Target, ribokinase from Klebsiella (possibly one domain of it): MRVYVTGNITVDETWSIPDIPKKGASIHGVKVSQDIGGKGANQAIILSRCGIETRLIAATGNDSNGAWIRQQIKNEPLTLLPDGHFNQHSDTSIILNSADGDNAIITNYGGGRYIQPG
Binder, a 79-residue minibinder and the first parent sequence: MSLEERMKEVIKKGIVYEMRKMGFSDEEIEEVLKDVDESEIPMALIEFNGGFYIFNISFKSEEELKKLVEKGEKILKKL

Modelled complex:
């Protein structure tokens, strides 16, 4: 049995901040983690760790985030398809967690979603 | 066409639909379809209208597999 999962892969950067900044504010924050994101990617990783032969169908960029994603996937017992990468940046999300338990997310959809013909 | 062959066709068409929406080239799609053809029992998580999944691993009878195939084919007609 082989399971194919379609979805995006993102680099999720999590930051701890005191409060969600107001317009024009300058605040201090700390990056606390960097993880693989994307619903499909997370499901594929879980399936592979359960011993199921898994293919993740997703795009990665030609940037440092894309290289990091591909290296993280090599550490998992799953296969990323198709082989290669796109000539655009990878998808990223910045997750802001405030001290009072609020969050905000900034998502940058990159070339990991699009290949232009030609 | 057998139920397994029909299910493989459903899986391949769903994968092509998703890959075109994601912007993959025909060459990249062909690479993935070749991988699916080499599999004996493919199963896929296929997105539909913002989130749907097809699992063929949980069927317990030929009747359940037929229902899964028919559901998959119906979803494909809506794409």
């Amino acid at each position: 049995m082989r399971v194919y999962v379609t979805g995006n892969i993102t680099v999720d950067e999590t930051w701890s901040i005191p409060d969600i900044p107001k317009k024009g504010a300058s605040i201090h924050g700390v990056k606390v983690s960097q993880d693989i994101g994307g619903k499909g990617a997370n499901q594929a990783i879980i399936l592979s760790r359960c011993g199921i032969e898994t293919r993740l169908i997703a795009a990665t960029g030609n940037d440092s985030n894309g290289a990091w994603i591909r290296q993280q996937i090599k550490n998992e017992p799953l296969t990323l398809l198709p082989d290669g990468h796109f000539n655009q940046h990878s998808d990223t999300s910045i997750i802001l967690n405030s001290a009072d338990g609020d969050n905000a997310i900034i998502t940058n959809y990159g070339g990991g979603r699009y290949i232009q013909p030609g | 066409m057998s139920l397994e062959e029909r299910m493989k066709e459903v899986i391949k068409k769903g994968i092509v639909y998703e890959m075109r929406k994601m912007g993959f080239s025909d060459e990249e799609i062909e690479e993935v379809l070749k991988d699916v053809d080499e599999s004996e029992i493919p199963m896929a998580l296929i997105e539909f209208n913002g989130g749907f999944y097809i699992f063929n691993i949980s069927f317990k009878s030929e009747e359940e597999l037929k229902k899964l195939v028919e559901k998959g084919e119906k979803i494909l007609k809506k794409l």

The site centers on the target's strand R2 to T6, flanked by R55, I57 and A58 and by a loop carrying P82, D83 and F86. The binder covers it with two helices, the loops beside them, and a strand. On helix 1, I15, E18 and M19 face Y4, T6, I57 and P82. F24, in the loop after it, sits among A58, A59, P82 and F86. On helix 2, E28, E31, V32, D35 and V36 run from P82 back to Y4 and R2. The binder's strand, P42 to L45, lies along the target's.

Each step tries one or more swaps on the parent sequence, meaning the best design so far; a swap is carried forward only if the result is predicted to bind better. Structures and outcomes alike are computed, not measured, and whether any of these designs really binds is unknown.

Describe how the V36A variant binds the target compared with the parent sequence.
Result: It is predicted to bind more weakly, so V36 stays. On helix 2, V36 rests against the target's Y4, and its backbone hydrogen-bonds to Y4 as well. With alanine, the model no longer places this residue with confidence. The likely reason is size: alanine offers Y4 less nonpolar surface.

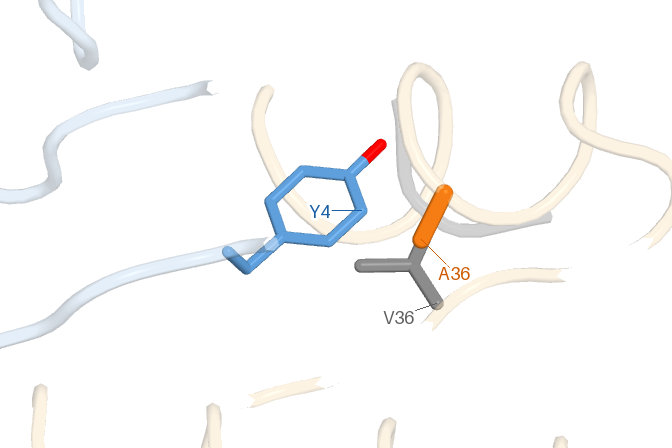
V36A beside the target's Y4, with the old side chain in gray, the new one in orange and the target in blue. In every panel, a dashed line is a polar contact in that particular model; the text goes by what most predictions agree on, which may be fewer bonds.

Is the interaction with the target likely to be reinforced by M22Q, V32I, M43F and L45S together?
Result: No, it is likely undermined, and by a large margin; the parent sequence is kept. V32 on helix 2 packs against I57, L81 and P82. On the strand, M43 covers M1 and V3, and L45 covers V5; both also pair with the target through their backbones. M22, on helix 1, has only light contact. None of the four replacements is placed confidently. Two of them, Q22 and S45, put polar groups where nonpolar ones were, which may hurt, but the step can't separate the four.

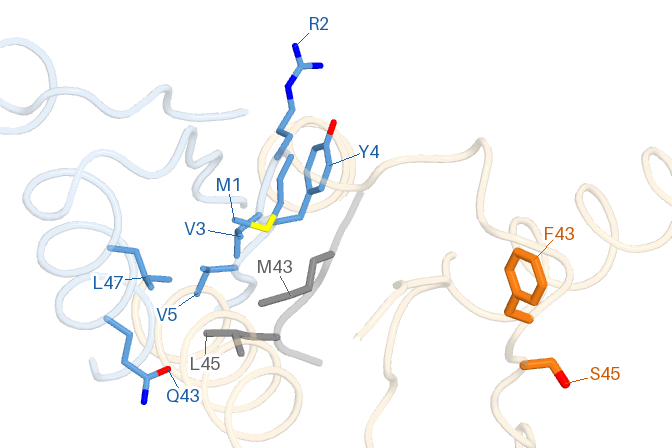
L45S and M43F, laid onto the earlier design's pose, near the target's M1, V3 and V5.

After E28L, E31R, D35I and S39P, how well does this binder bind?
Result: Probably much less well than before, and none of the four is kept. In the parent sequence, helix 2 sets E28 and E31 against P82, with E31 also hydrogen-bonded to the backbone of D83. D35 forms salt bridges with R2 and R55 and a hydrogen bond to Y4. S39, in the next loop, touches R2. The new residues have no reliable position. D35I removes a negative charge that faces two arginines, a plausible part of the loss, though the swaps came as a set.

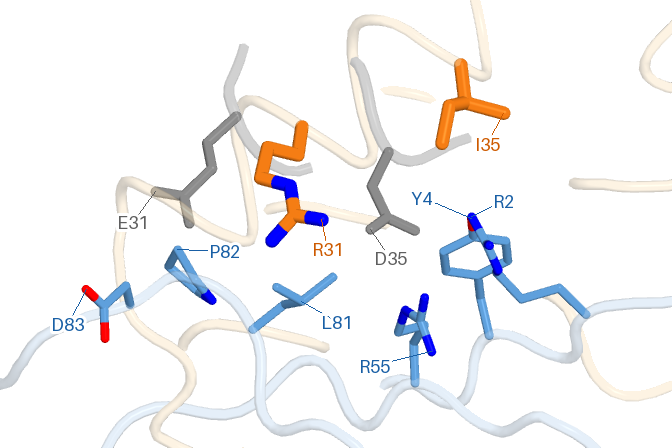
D35I and E31R, laid onto the earlier design's pose, near the target's R2, R55, P82 and D83.

Would I41P be a gain or a loss for binding to the target?
Result: Neither one, by prediction; the parent sequence keeps I41. This loop residue meets the target only through a backbone pairing with R2. Proline loses that contact, and M43 gives up its own pairing with R2 and its packing on V3. In exchange, P42 and A44 pair with R2 through their backbones, and P42 shifts from Y4 to M1. These gains may offset the losses.

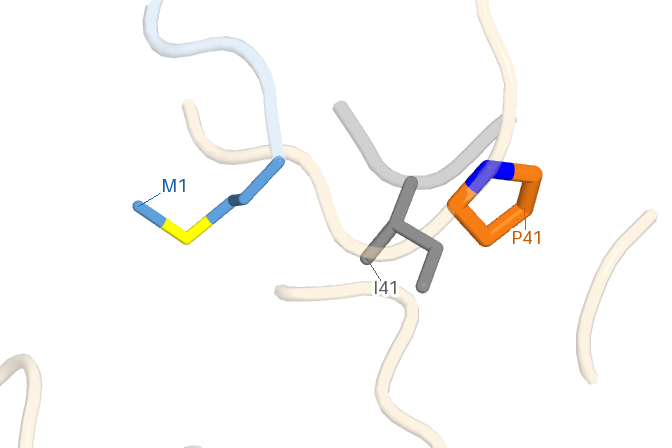
I41P in the loop before the binder's strand, near the target's M1.

I hope you don't mind my asking, but does F24Y reduce how well the binder holds onto the target?
Result: Yes, the predicted hold is reduced, and F24 remains. The loop between the helices places this ring among A58, A59, P82 and F86, all nonpolar. Tyrosine keeps the ring but adds a hydroxyl, and the model loses confidence in its position. A polar group in such greasy surroundings is the likely problem.

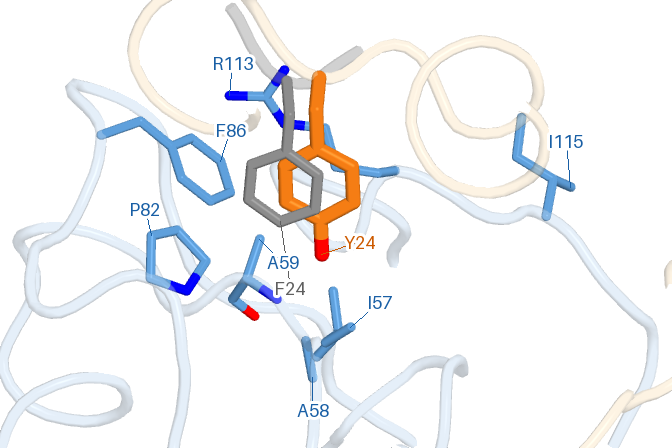
F24Y among the target's A58, A59, P82 and F86.

Describe how the variant with E18V, E31L, D35Q and E38P binds the target compared with the parent sequence.
Result: It is predicted to bind much more weakly, and the parent sequence stands. E18, on helix 1, rests on T6; E31 and D35 hold the P82–D83 and R2–R55 ends of the site; E38, at the end of helix 2, only grazes R2. None of the replacements is placed with confidence. Glutamine is polar like aspartate but uncharged, so D35Q can't keep the salt bridges. That may matter, yet three other swaps share the result.

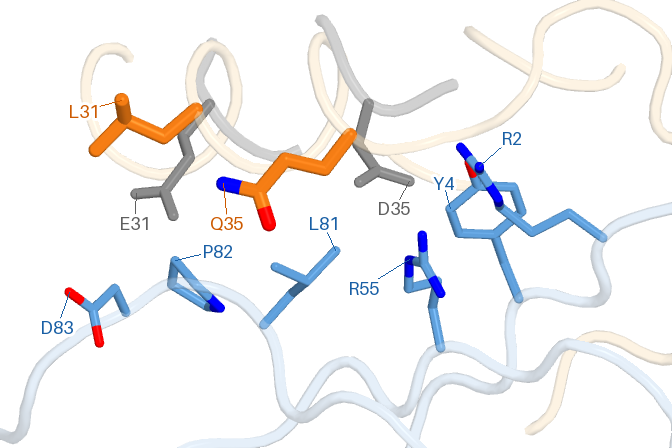
D35Q and E31L, laid onto the earlier design's pose, near the target's R2, R55, P82 and D83.

Is the interaction with the target likely to be reinforced by I15A, E28A, E31F and D35E together?
Result: No, it is likely undermined, again heavily, and nothing is carried forward. I15 on helix 1 packs against Y4 and I57, where alanine offers less surface. E28A and E31F take away two acids beside P82, while D35E keeps its charge on a longer side chain. The model trusts none of the new positions. Loss of nonpolar surface at I15 is one possible cause among several.

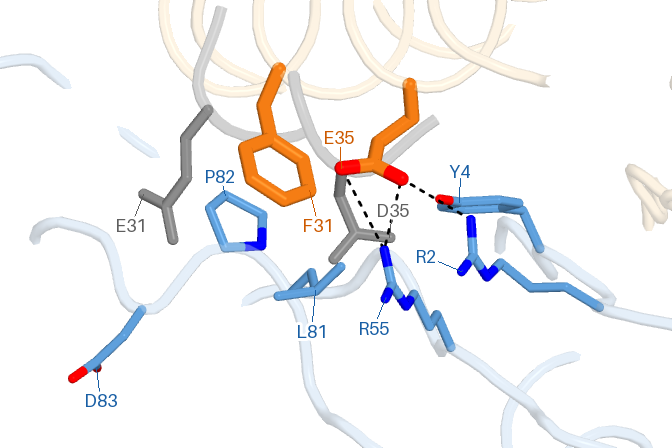
D35E and E31F near the target's R2, R55, P82 and D83.

After I41D, how well does this binder bind?
Result: Probably better than before, so D41 enters the parent sequence. The backbone pairing with R2 survives, the new side chain lies against M1, and L45 gains a backbone pairing with T6. An acid near the positively charged R2 may help, although no salt bridge between them appears.

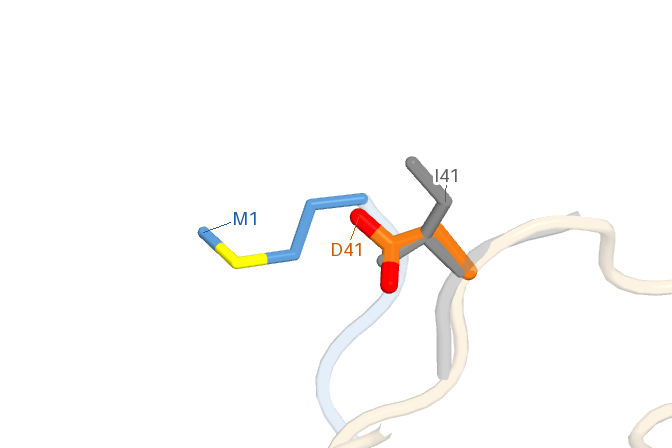
I41D next to the target's M1.

Would L45I be a gain or a loss for binding to the target?
Result: A gain, by prediction, and I45 joins D41 in the parent sequence. At this strand position, leucine packs on V5 and pairs by backbone with Y4 and T6; isoleucine keeps only the Y4 pairing. Elsewhere, E18 now hydrogen-bonds to T6, M22 reaches A58 and D35 packs on R55. The two side chains match in size and polarity, so the benefit may come through these neighbors.

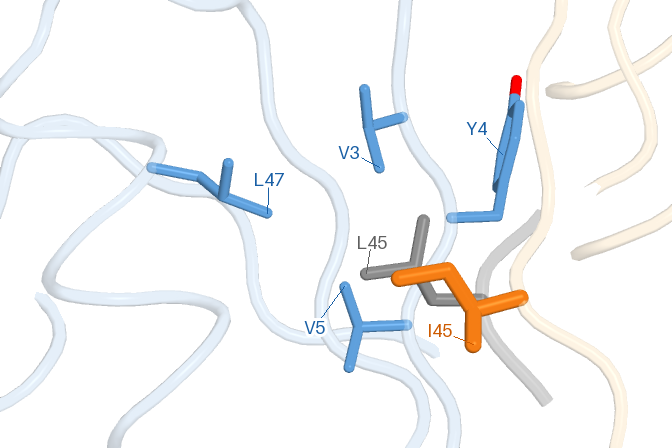
L45I on the binder's strand, near the target's V3, Y4 and V5.

I hope you don't mind my asking, but does N49R reduce how well the binder holds onto the target?
Result: Yes, the predicted hold is greatly reduced, and N49 stays. This loop residue has no steady contact with the target as asparagine or as arginine. E18 loses its hydrogen bond to T6, and M22 moves from A58 to T6 and G7, while I45 gains packing on V5. Such mixed changes don't explain so large a drop.

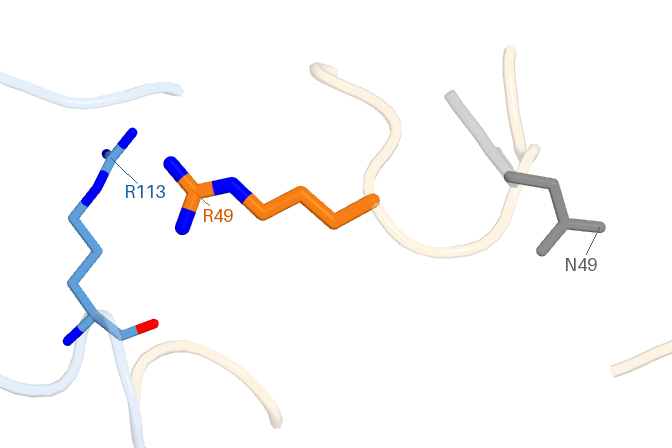
N49R, with the old binder laid onto the new pose, near the target's R113.

Describe how the S39V variant binds the target compared with the parent sequence.
Result: It is predicted to bind much more weakly, so S39 is retained. In the loop after helix 2, serine and valine both pack on R2. The differences lie elsewhere: E18 loses its bond to T6, E31 no longer packs on D83, and M22 trades A58 for G7. The contacts only partly account for the size of the loss.

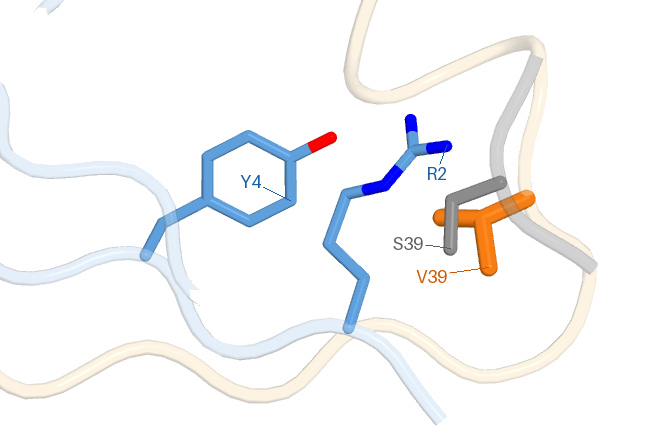
S39V near the target's R2 and Y4.

Is the interaction with the target likely to be reinforced by S39N?
Result: No, it is likely undermined, and strongly; S39 remains in place. Serine's packing on R2 gives way to an asparagine that the model can't place confidently. Asparagine is polar too but bulkier, so size may be part of the trouble.

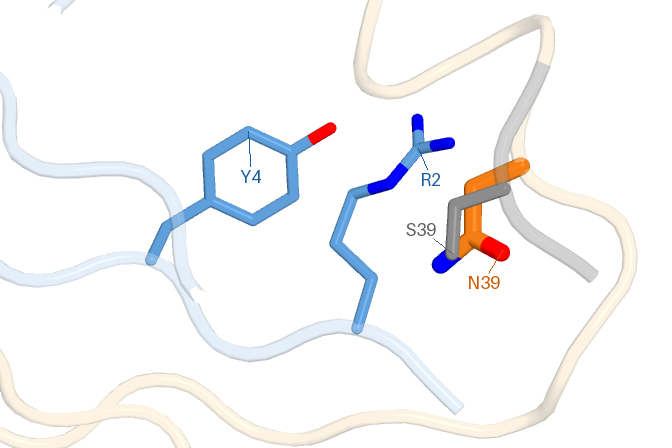
S39N near the target's R2 and Y4.

After D41E, P42E, A44G and E47R, how well does this binder bind?
Result: Probably much less well than before, and the parent sequence is unchanged. E41 hydrogen-bonds to the backbone of M1 but comes close to the target's E53, another negative charge. E42 pairs with R2 through its backbone but gives up proline's packing on Y4. G44 has only slight contact, and position 47 has none before or after. E18 also loses its bond to T6. Repulsion between E41 and E53 is a reasonable suspect, not an isolated cause.

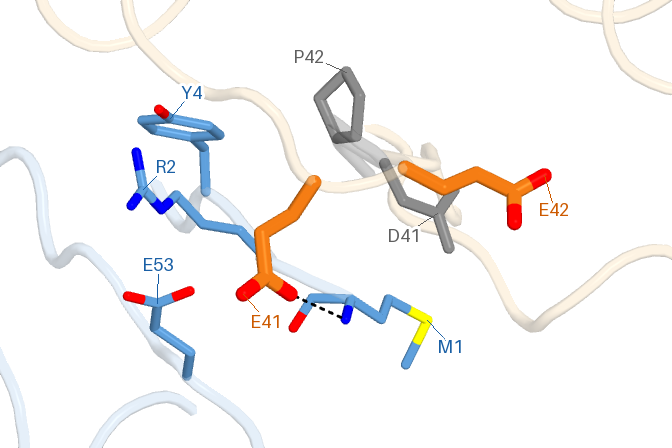
D41E and P42E near the target's M1, R2, Y4 and E53.

Would D41Y be a gain or a loss for binding to the target?
Result: A loss, and a large one by prediction, so D41 is kept. Tyrosine holds the backbone pairing with R2 but no longer packs on M1. E18's bond to T6 and E31's packing on D83 go as well, despite new packing by M22 and I45. The bulky, uncharged ring probably suits this spot less than a small acid.

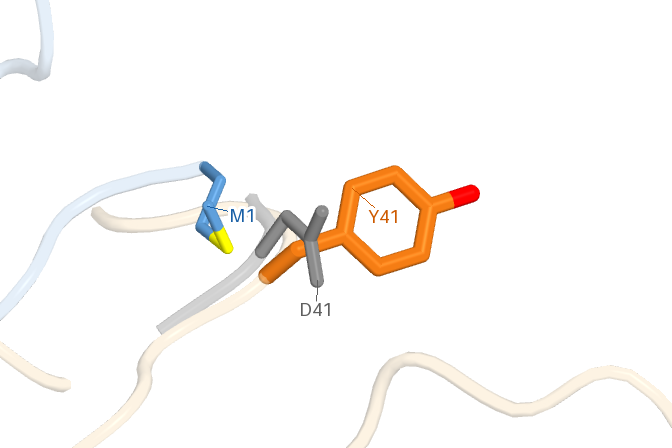
D41Y near the target's M1.

I hope you don't mind my asking, but do E18V, S39V, E47N and F59G together reduce how well the binder holds onto the target?
Result: No, the predicted hold becomes firmer, and all four enter the parent sequence. N47, on the strand, hydrogen-bonds to T6 through both backbone and side chain, and to Q43; glutamate had no steady contact there. V18 still packs on T6 without E18's hydrogen bond, and V39 still packs on R2. E38 forms a salt bridge with R2, and I45 packs on V5. F59, in a loop, is clear of the target before and after. N47's new bonds are a likely contributor, but the credit belongs to the group.

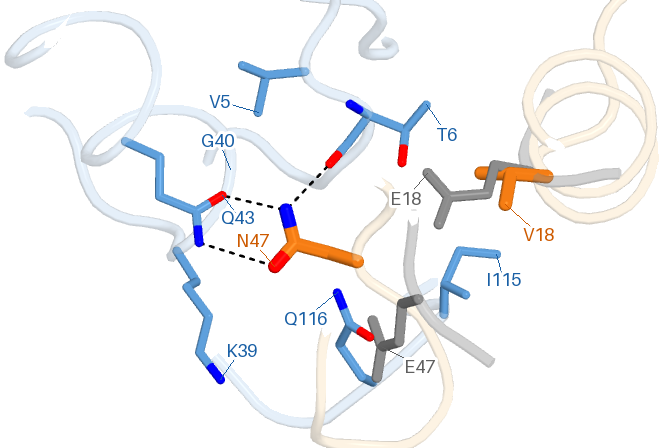
E47N and E18V, with the old binder laid onto the new pose, near the target's T6 and Q43.

Describe how the variant with G23Y, D35G, V36T and I46V binds the target compared with the parent sequence.
Result: It is predicted to bind much more weakly, and none of the swaps is adopted. D35G strips away the side chain that bonds with R2, R55 and Y4. V36T puts a polar group against Y4. G23, in the loop, and I46, on the strand, have only slight contact to begin with. No replacement is placed confidently. Losing D35's charge is a likely factor, though not a proven one.

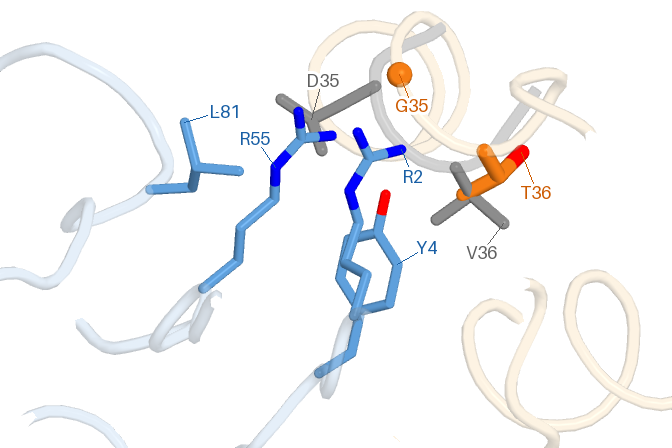
D35G and V36T near the target's R2, Y4, R55 and L81.

Is the interaction with the target likely to be reinforced by M19K?
Result: No, it is likely undermined, by a wide margin, and M19 stays. On helix 1, methionine packs on I57 and P82. Lysine still touches I57, adds T6, and hydrogen-bonds to the backbones of G7 and I57. But P82 is given up, and I15, V18 and M22 lose their packing on Y4, T6 and G7. A positive charge in a largely nonpolar patch probably costs more than the new bonds return.

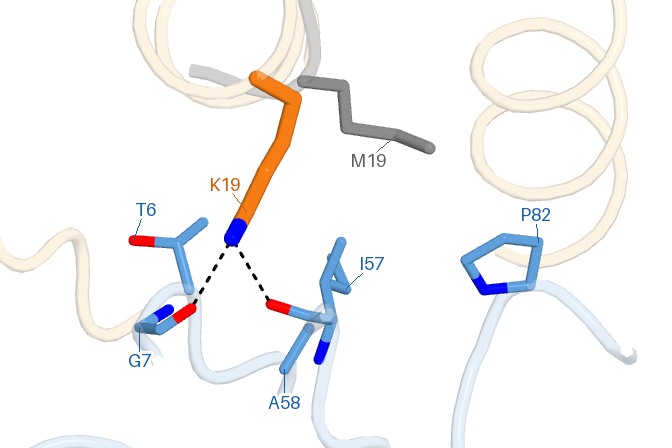
M19K near the target's T6, G7, I57 and P82.

The best design overall is therefore the one carrying E18V, S39V, I41D, L45I, E47N and F59G, and it is predicted to bind far better than the starting sequence: MSLEERMKEVIKKGIVYVMRKMGFSDEEIEEVLKDVDEVEDPMAIINFNGGFYIFNISGKSEEELKKLVEKGEKILKKL

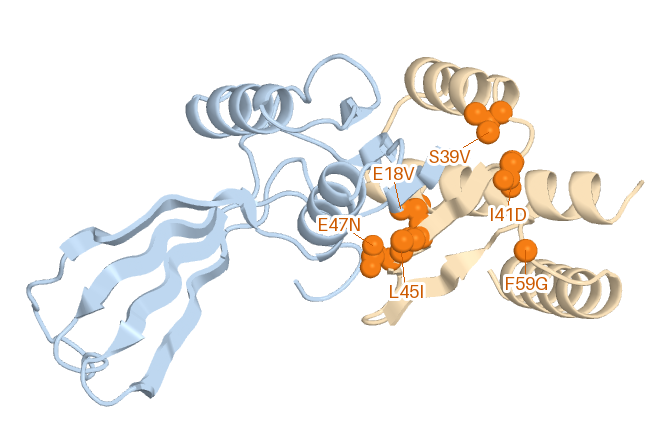
The whole final complex, with the target in pale blue, the binder in pale orange, and side chains that differ from the start as orange spheres.

What do the predictions favor against this target? Around I57, A58, A59, P82 and F86, they favor nonpolar side chains: M19 and F24 both lose ground when swapped alone for something more polar. V36 should keep its bulk against Y4. I15 and V32 look suited to their places, but were changed only in groups.

Facing R2 and R55, an acid at position 35 looks valuable. Every set that replaces D35 fares far worse, even one that keeps the charge with glutamate, but no step tests it alone. E31, beside P82 and D83, carries the same caution.

Along the target's strand, the favored choices are a small acid at 41, a nonpolar isoleucine at 45 and, with less certainty, asparagine at 47. Position 39 depends on its surroundings: valine does badly alone yet belongs to a group that does well. Avoid a bulky ring at 41, a lysine at 19, and the assumption that a residue without contacts is free to change, since N49R is predicted to be costly.